The starting design is a 63-residue minibinder against Abor_024_192, a UPF0102 protein from Acetobacter. Its third strand pairs with a strand of the target, and its helix rests against a target helix.

Target sequence: MFFGKNIMQQERIKAQRKVRGARSYQVGIDAEKLAKEELQRTGWTILLERAKTRRGEIDLVAYKGTLLCFFEVKKRKTTGEALACLLPAQQSRLYRAAECLLATHPAWSFEEMRFDLIGFDENNTCIWLEDILRIT

Starting binder: MELLSVHVRPGEREPDGRPVLYVELRLRRDGEVIRVNVRIINPTKSAAEIRARIERFFERLAQ

In silico complex, binder last:
């Protein structure tokens, strides 16, 4: 196994990741705050935020009535870009992460479960996609 | 994944009075038709512009 070539490349990638990470962190927190406010304004109760599992991360988990919903939160997305979440390659991780959360929260009581996406564009227009995973 | 139809129309305003455009998409995925509902809250673009952008997105995916 040869590592010499990759040392120079790793330093450039590490530097780029560091700058990008700082900007992404700031943008992601703003979007998650907007999403929480939108959910609270519309009668949802937040159960978890930025929930990490061994299978992935869920941005928000909330319920309203008997509906438990797992949310993906996006910032700076057009409606078309938000629809990319419907592509098959992006769905399996969300489902597996939700399975992990359900297993560790058996006290959660619900009659329906759903995955939604909430996005905000540059003008803070809220784009809410319901039922982005067809589990059943 | 294929776009079968898209309809964009005014929806019920949010309780706080913000306007809403409602989008209903029908898609074919793995031989199955699925329906996707989107609410666009406080839109800055017309229904026609939103429909056109969604149609262009799926046209690009088909390539």
């Amino acid at each position: 196994m040869f590592f010499g070539k990759n040392i120079m490349q790793q330093e450039r990638i590490k530097a780029q990741r560091k700058v990008r990470g700082a900007r992404s962190y700031q943008v992601g927190i703003d979007a998650e705050k907007l999403a929480k406010e939108e959910l609270q304004r519309t009668g949802w109760t937040i159960l978890l935020e930025r929930a990490k599992t061994r299978r992935g991360e869920i941005d928000l988990v909330a319920y309203k009535g008997t509906l438990l919903c797992f949310f993906e939160v996006k910032k700076r997305k057009t409606t078309g870009e938000a629809l990319a979440c419907l592509l098959p390659a992006q769905q399996s991780r969300l489902y597996r992460a939700a399975e992990c959360l359900l297993a560790t929260h058996p006290a959660w009581s619900f009659e329906e479960m759903r995955f939604d996406l909430i996005g905000f564009d540059e003008n803070n227009t809220c784009i809410w996609l319901e039922d982005i995973l067809r589990i059943t | 994944m294929e776009l079968l139809s898209v309809h964009v129309r005014p929806g019920e305003r949010e309780p706080d009075g913000r306007p809403v455009l409602y989008v209903e998409l029908r898609l074919r995925r793995d031989g199955e038709v699925i329906r996707v509902n989107v609410r666009i809250i406080n839109p800055t673009k017309s229904a026609a512009e939103i429909r056109a952008r969604i149609e262009r997105f799926f046209e690009r995916l088909a390539q």

Binder residues N37, R39 and I41 make backbone hydrogen bonds with target E130, W128 and C126, while the binder's I54, F57 and F58 gather around target L83. All structures and binding effects described here come from computational prediction, with no laboratory measurement behind them. Substitutions are always in the binder, and each variant is compared with its parent, the best design so far.

## Two arginines and a proline

What do N37R, I41P and F57R do together? N37 and I41 pair with the target strand, and F57 covers target G80, L83 and A84.

Computed binding falls sharply, and the model cannot place the binder with confidence. Proline lacks the backbone NH used in strand pairing, and arginine suits a nonpolar patch poorly, so either could contribute.

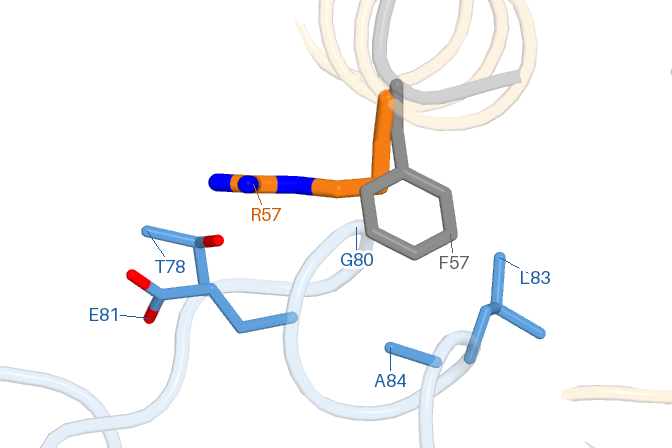
F57R near target T78, G80, E81, L83 and A84, with the old side chain gray, the new one orange and target residues blue. In every panel, a dashed line is a polar contact in that particular model; a bond that most other predictions lack is treated as absent in the text.

## Changes across the sheet

How does R18H fare with I34W and I41L? R18 forms a salt bridge with target E38, I34 grazes target R134, and I41 lies against target C126.

Predicted binding is about the same, so the parent stays. H18 loses the bridge, while W34 reaches target L86, I132 and R134, and L41 adds contact with E38. Gains and losses may cancel.

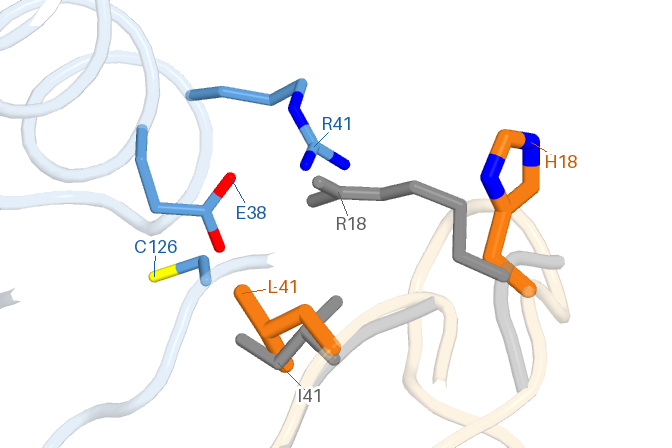
I41L and R18H with target E38, R41 and C126.

## Glutamine and leucine

What if I41Q and F58L replace side chains that touch target C126 and L83, respectively?

The variant is less likely to bind, by the model. It sits differently, with neither new residue in steady contact, and the two effects cannot be separated.

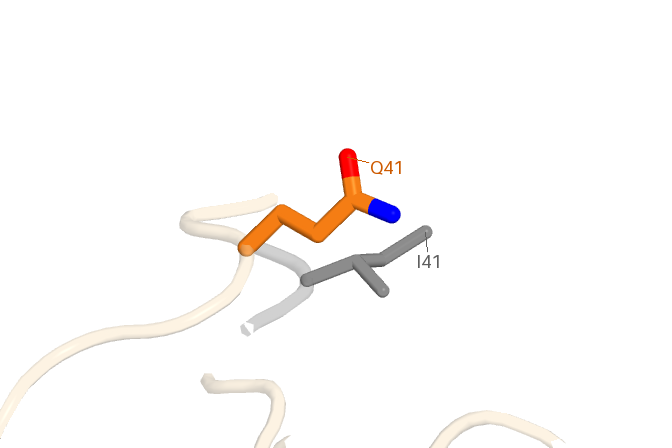
I41Q, with the parent laid onto the new pose.

## The helix face

How does the helix respond to I54L and F57V? I54 touches target T79 and L83, beside the patch under F57.

The calculation disfavors the pair. The binder takes another pose in which both positions lose their contacts, suggesting that this surface needs a particular shape as well as nonpolar character.

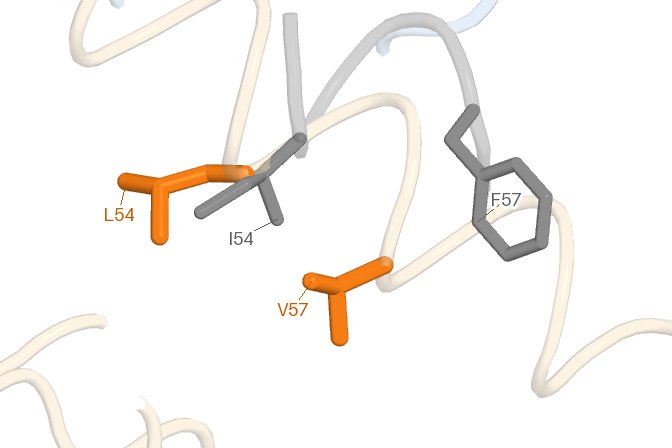
F57V and I54L, with the parent overlaid on the new pose.

## A ring in a loop

Binder T44 leans on target N123, so what does T44Y do?

Computed binding is essentially unchanged, and the substitution is not kept. Tyrosine adds a hydrogen bond to N123, which may be worth little where water can offer the same.

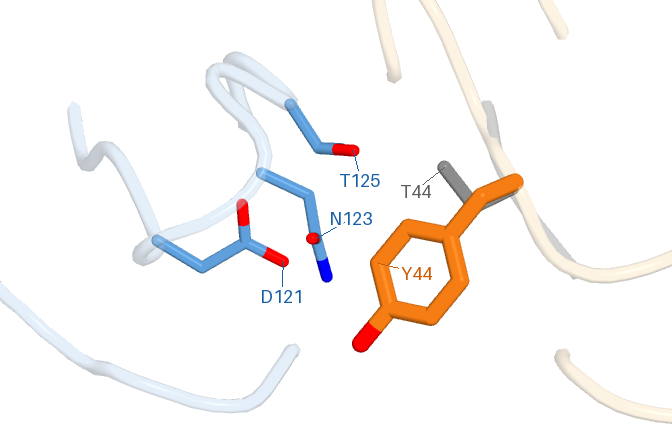
T44Y with target D121, N123 and T125.

## Neighboring phenylalanines

What happens when F57Y and F58R alter both rings that meet target L83?

This variant is predicted to bind worse. The pose changes and neither replacement holds on to the target, perhaps because polar groups are costly to bury against leucine.

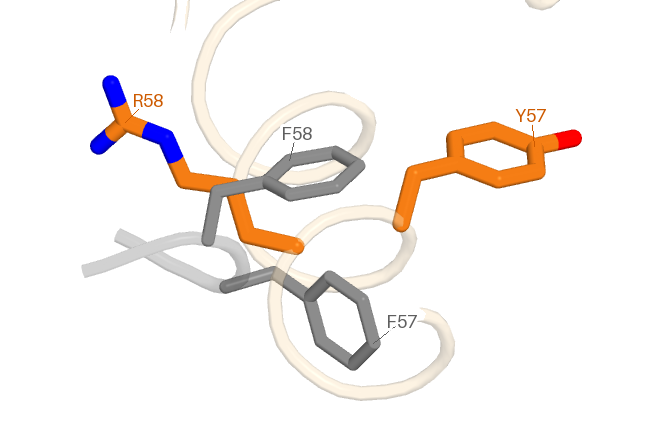
F57Y and F58R, with the parent superimposed on the new pose.

## A loop and two strands

How do E14D, L27F and R39G combine? E14 sits near the like-charged target E38, and L27 brushes target L86. R39 lies along target W128 and forms a salt bridge with E130.

The combination is expected to reduce affinity greatly. The binder shifts, none of the three keeps steady contact, and its M1 and R29 let go of L86. Flexible glycine may loosen the pairing strand, though it is not tested alone.

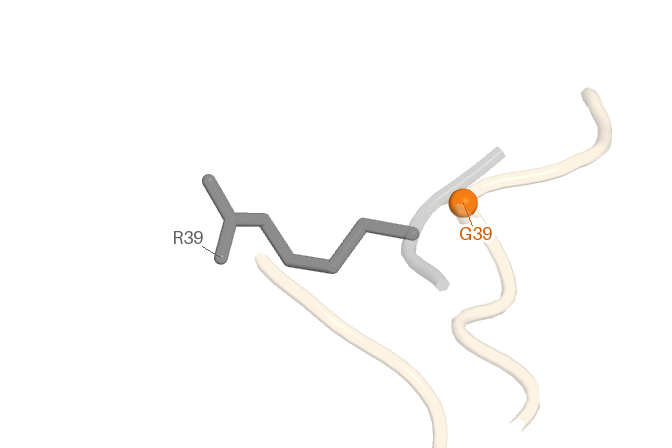
R39G, with the parent laid onto the new pose.

## One hydroxyl

What does F57Y do by itself, where phenylalanine covers target G80, L83 and A84?

Computed binding goes down. The binder settles elsewhere, leaving Y57 without a steady partner. Since only a hydroxyl is added, the patch probably lacks the room or the polar group to accommodate it.

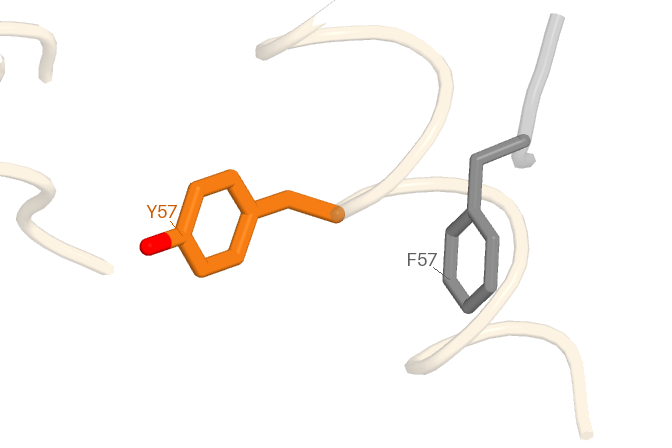
F57Y, with the parent overlaid on the new pose.

## Alanine at the strand's end

I41 meets target C126 through both backbone and side chain. What comes of I41A?

The variant is predicted to bind better and becomes the parent. A41 keeps the backbone bond while giving up the packing. Binder N37 now rests on target E130, R39 moves its salt bridge from E130 to target E38, and R29 loses its bond to target Q91. A smaller side chain may let the strands settle together more comfortably.

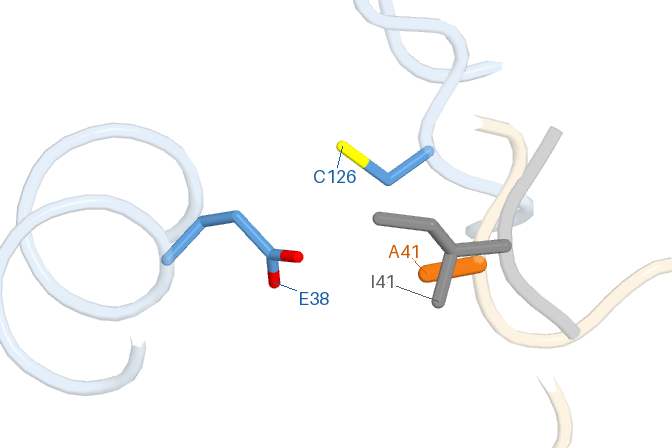
I41A with target E38 and C126.

## One more carbon

Binder V38 sits against target L129. How does V38I affect the fit?

The calculation strongly disfavors it. The pose changes and I38 has no lasting contact, a large response that the contacts do not explain.

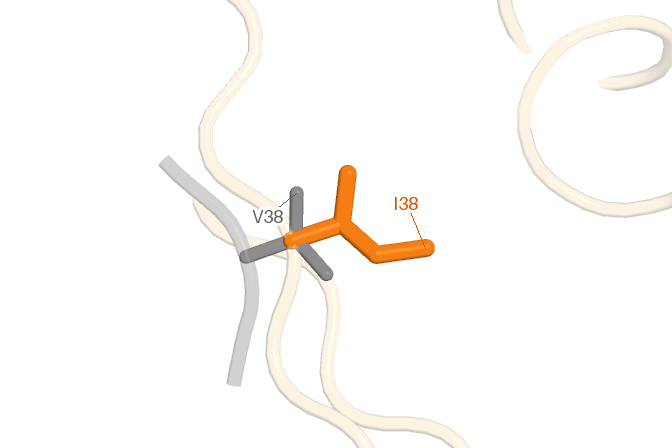
V38I, with the parent superimposed on the new pose.

## Two nonpolar swaps

What about V36L with F58M? V36 nestles against target L86, while F58 only skims target L83 in this parent.

By the model, binding becomes much less likely. Both positions lose contact in a different pose. Leucine lacks valine's strand-favoring branch near the backbone, which might matter, but methionine could share the blame.

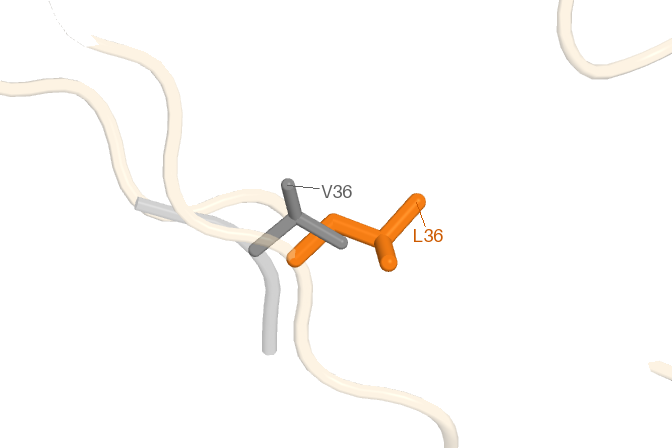
V36L, with the parent laid onto the new pose.

## Glycine and isoleucine

What follows from V36G and A41I? V36 touches target L86, and A41 holds target C126 by its backbone alone.

Computed binding drops steeply. I41 packs against C126 again, but G36 loses L86, and the contacts that came with alanine disappear. Undoing I41A probably explains part of the drop, and removing valine the rest.

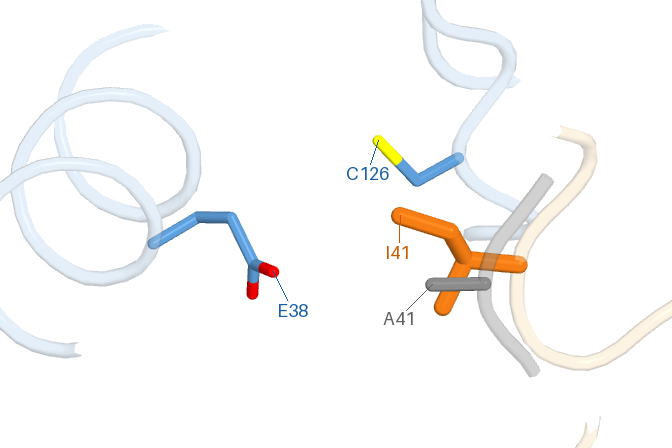
A41I with target E38 and C126.

## Along the third strand

How does V38I behave alongside I34F? V38 contacts target L129, while I34 has no steady partner.

The pair is favored by the calculation, and both substitutions carry forward. I38 now touches target I127 as well as L129. Because V38I alone was disfavored, its effect appears to depend on F34, although F34 shows no steady contact here to explain why.

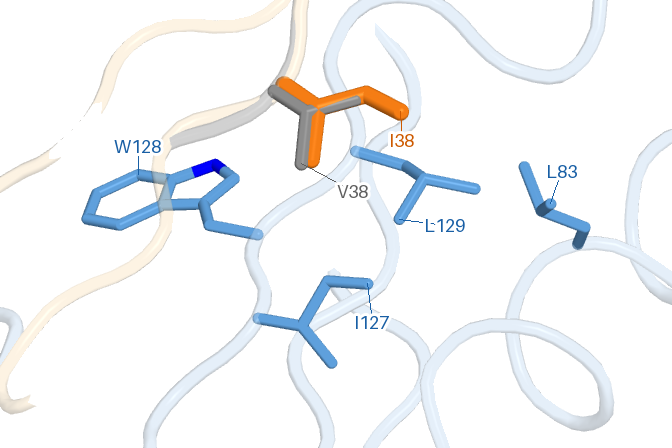
V38I with target L83, I127, W128 and L129.

## Glutamate, threonine and lysine

What do P15E, V20T and R39K bring? P15 and V20 have no regular contact with the target, while R39 engages target E38 and W128.

The variant is predicted to bind far worse. Yet K39 keeps arginine's interactions and binder I40 gains target I127, so the contacts do not account for the loss. One possibility is that polar T20 disturbs the binder's own fold.

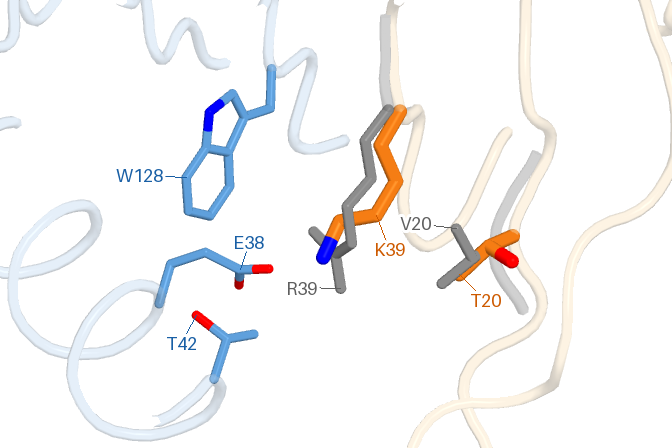
R39K and V20T with target E38, T42 and W128.

## Facing two leucines

Binder V36 and L61 rest on target L86 and L87, respectively. What happens with V36S and L61M?

Expected affinity falls a long way. The binder adopts another pose and both contacts vanish. Serine is plausibly too small and polar for L86, though position 36 is never changed alone.

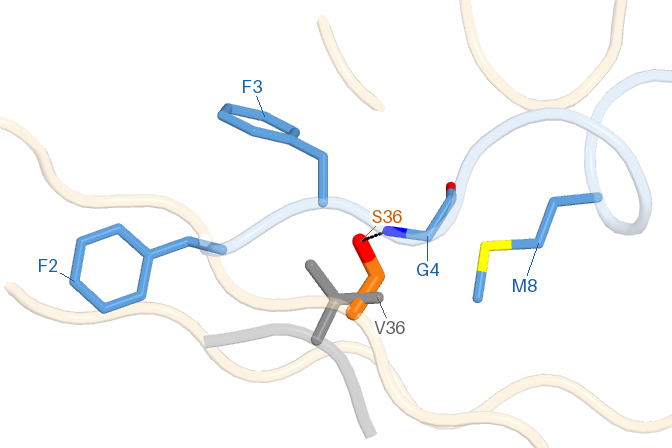
V36S, with the parent overlaid on the new pose near target F2, F3, G4 and M8.

## Moving a branch

What does I54L do on its own, where isoleucine spans target T79 and L83?

It is expected to reduce affinity. L54 keeps only T79, and although binder L25 and F58 pick up L83, L61 loses target L87. The moved branch seems to alter how the helix sits.

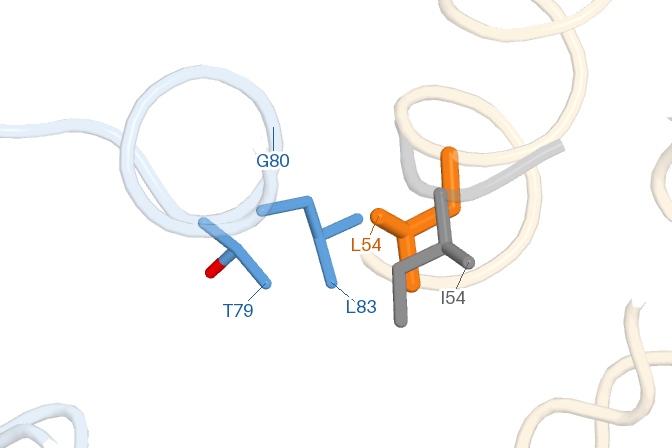
I54L with target T79, G80 and L83.

## A charge reversal and a proline

How do R29E and A47P fare? R29 lightly touches target L86, P88, I135 and T136, and A47, in the helix, has no steady target contact.

The calculation disfavors them heavily. The pose changes, with neither new residue engaged. Reversing the charge could upset the interface edge, or proline could distort the helix.

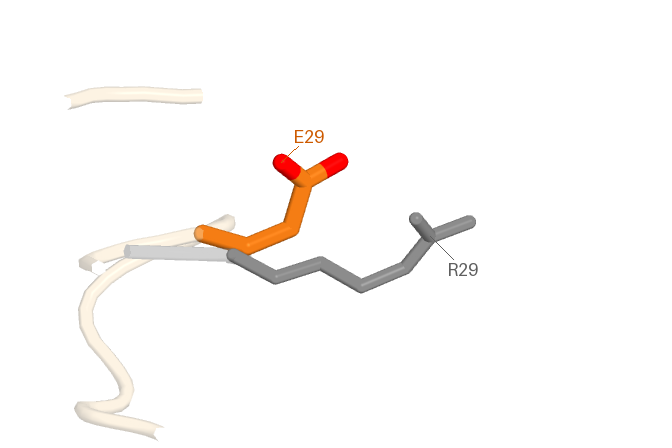
R29E, with the parent superimposed on the new pose.

## Glutamate, valine and lysine

What if P15E and R39K come with L27V? P15 lacks a steady partner, L27 grazes target L86, and R39 engages target E38 and W128.

Computed binding goes up, and all three are kept. E15 touches target T42 and forms a salt bridge with target K64. K39 keeps the W128 backbone bond and bridges to target E130, while V27 makes no lasting contact. Binder R13 also pairs with E38, and M1 meets L86. Better charge pairing may help, but the same E15 and K39 fared badly with V20T, so context matters.

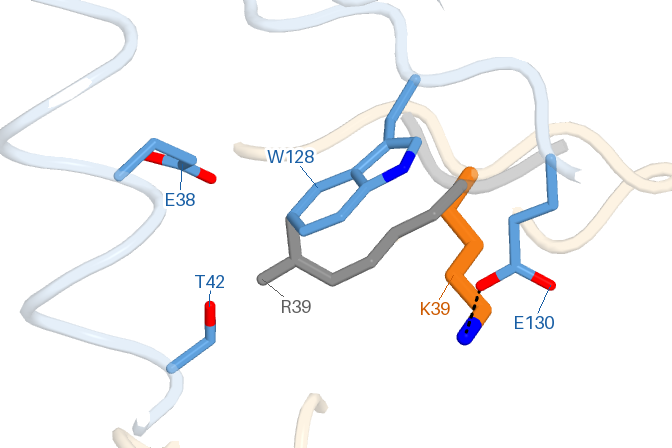
R39K with target E38, T42, W128 and E130.

## What the predictions favor

That last variant is the best overall and is predicted to bind far better than the start, with a confidently modelled interface. It carries P15E, L27V, I34F, V38I, R39K and I41A.

Final binder: MELLSVHVRPGEREEDGRPVLYVELRVRRDGEVFRVNIKIANPTKSAAEIRARIERFFERLAQ

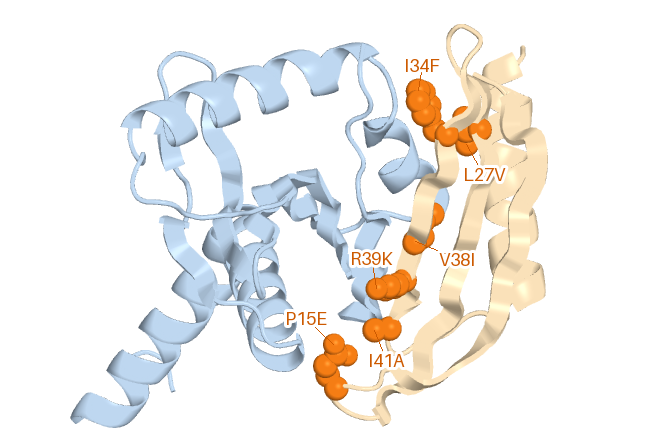
The final complex, with the target pale blue, the binder pale orange and side chains that differ from the start as orange spheres.

The predictions favor an intact binder strand whose positions 37, 39 and 41 pair with target E130, W128 and C126. Alanine is the preferred residue among those tried at 41. Valine at 36 covers target L86, and isoleucine at 38 suits target L129 when F34 accompanies it. On the helix, the model prefers I54 and F57 against the target surface around L83. At the edges, the favored design pairs opposite charges: binder E15 with target K64, K39 with target E130, and R13 and R18 with target E38.

The calculations argue against even modest helix changes such as I54L and F57Y. With less certainty, because these came in combinations, they also argue against replacing V36 or F58, or putting glycine or proline into the pairing strand.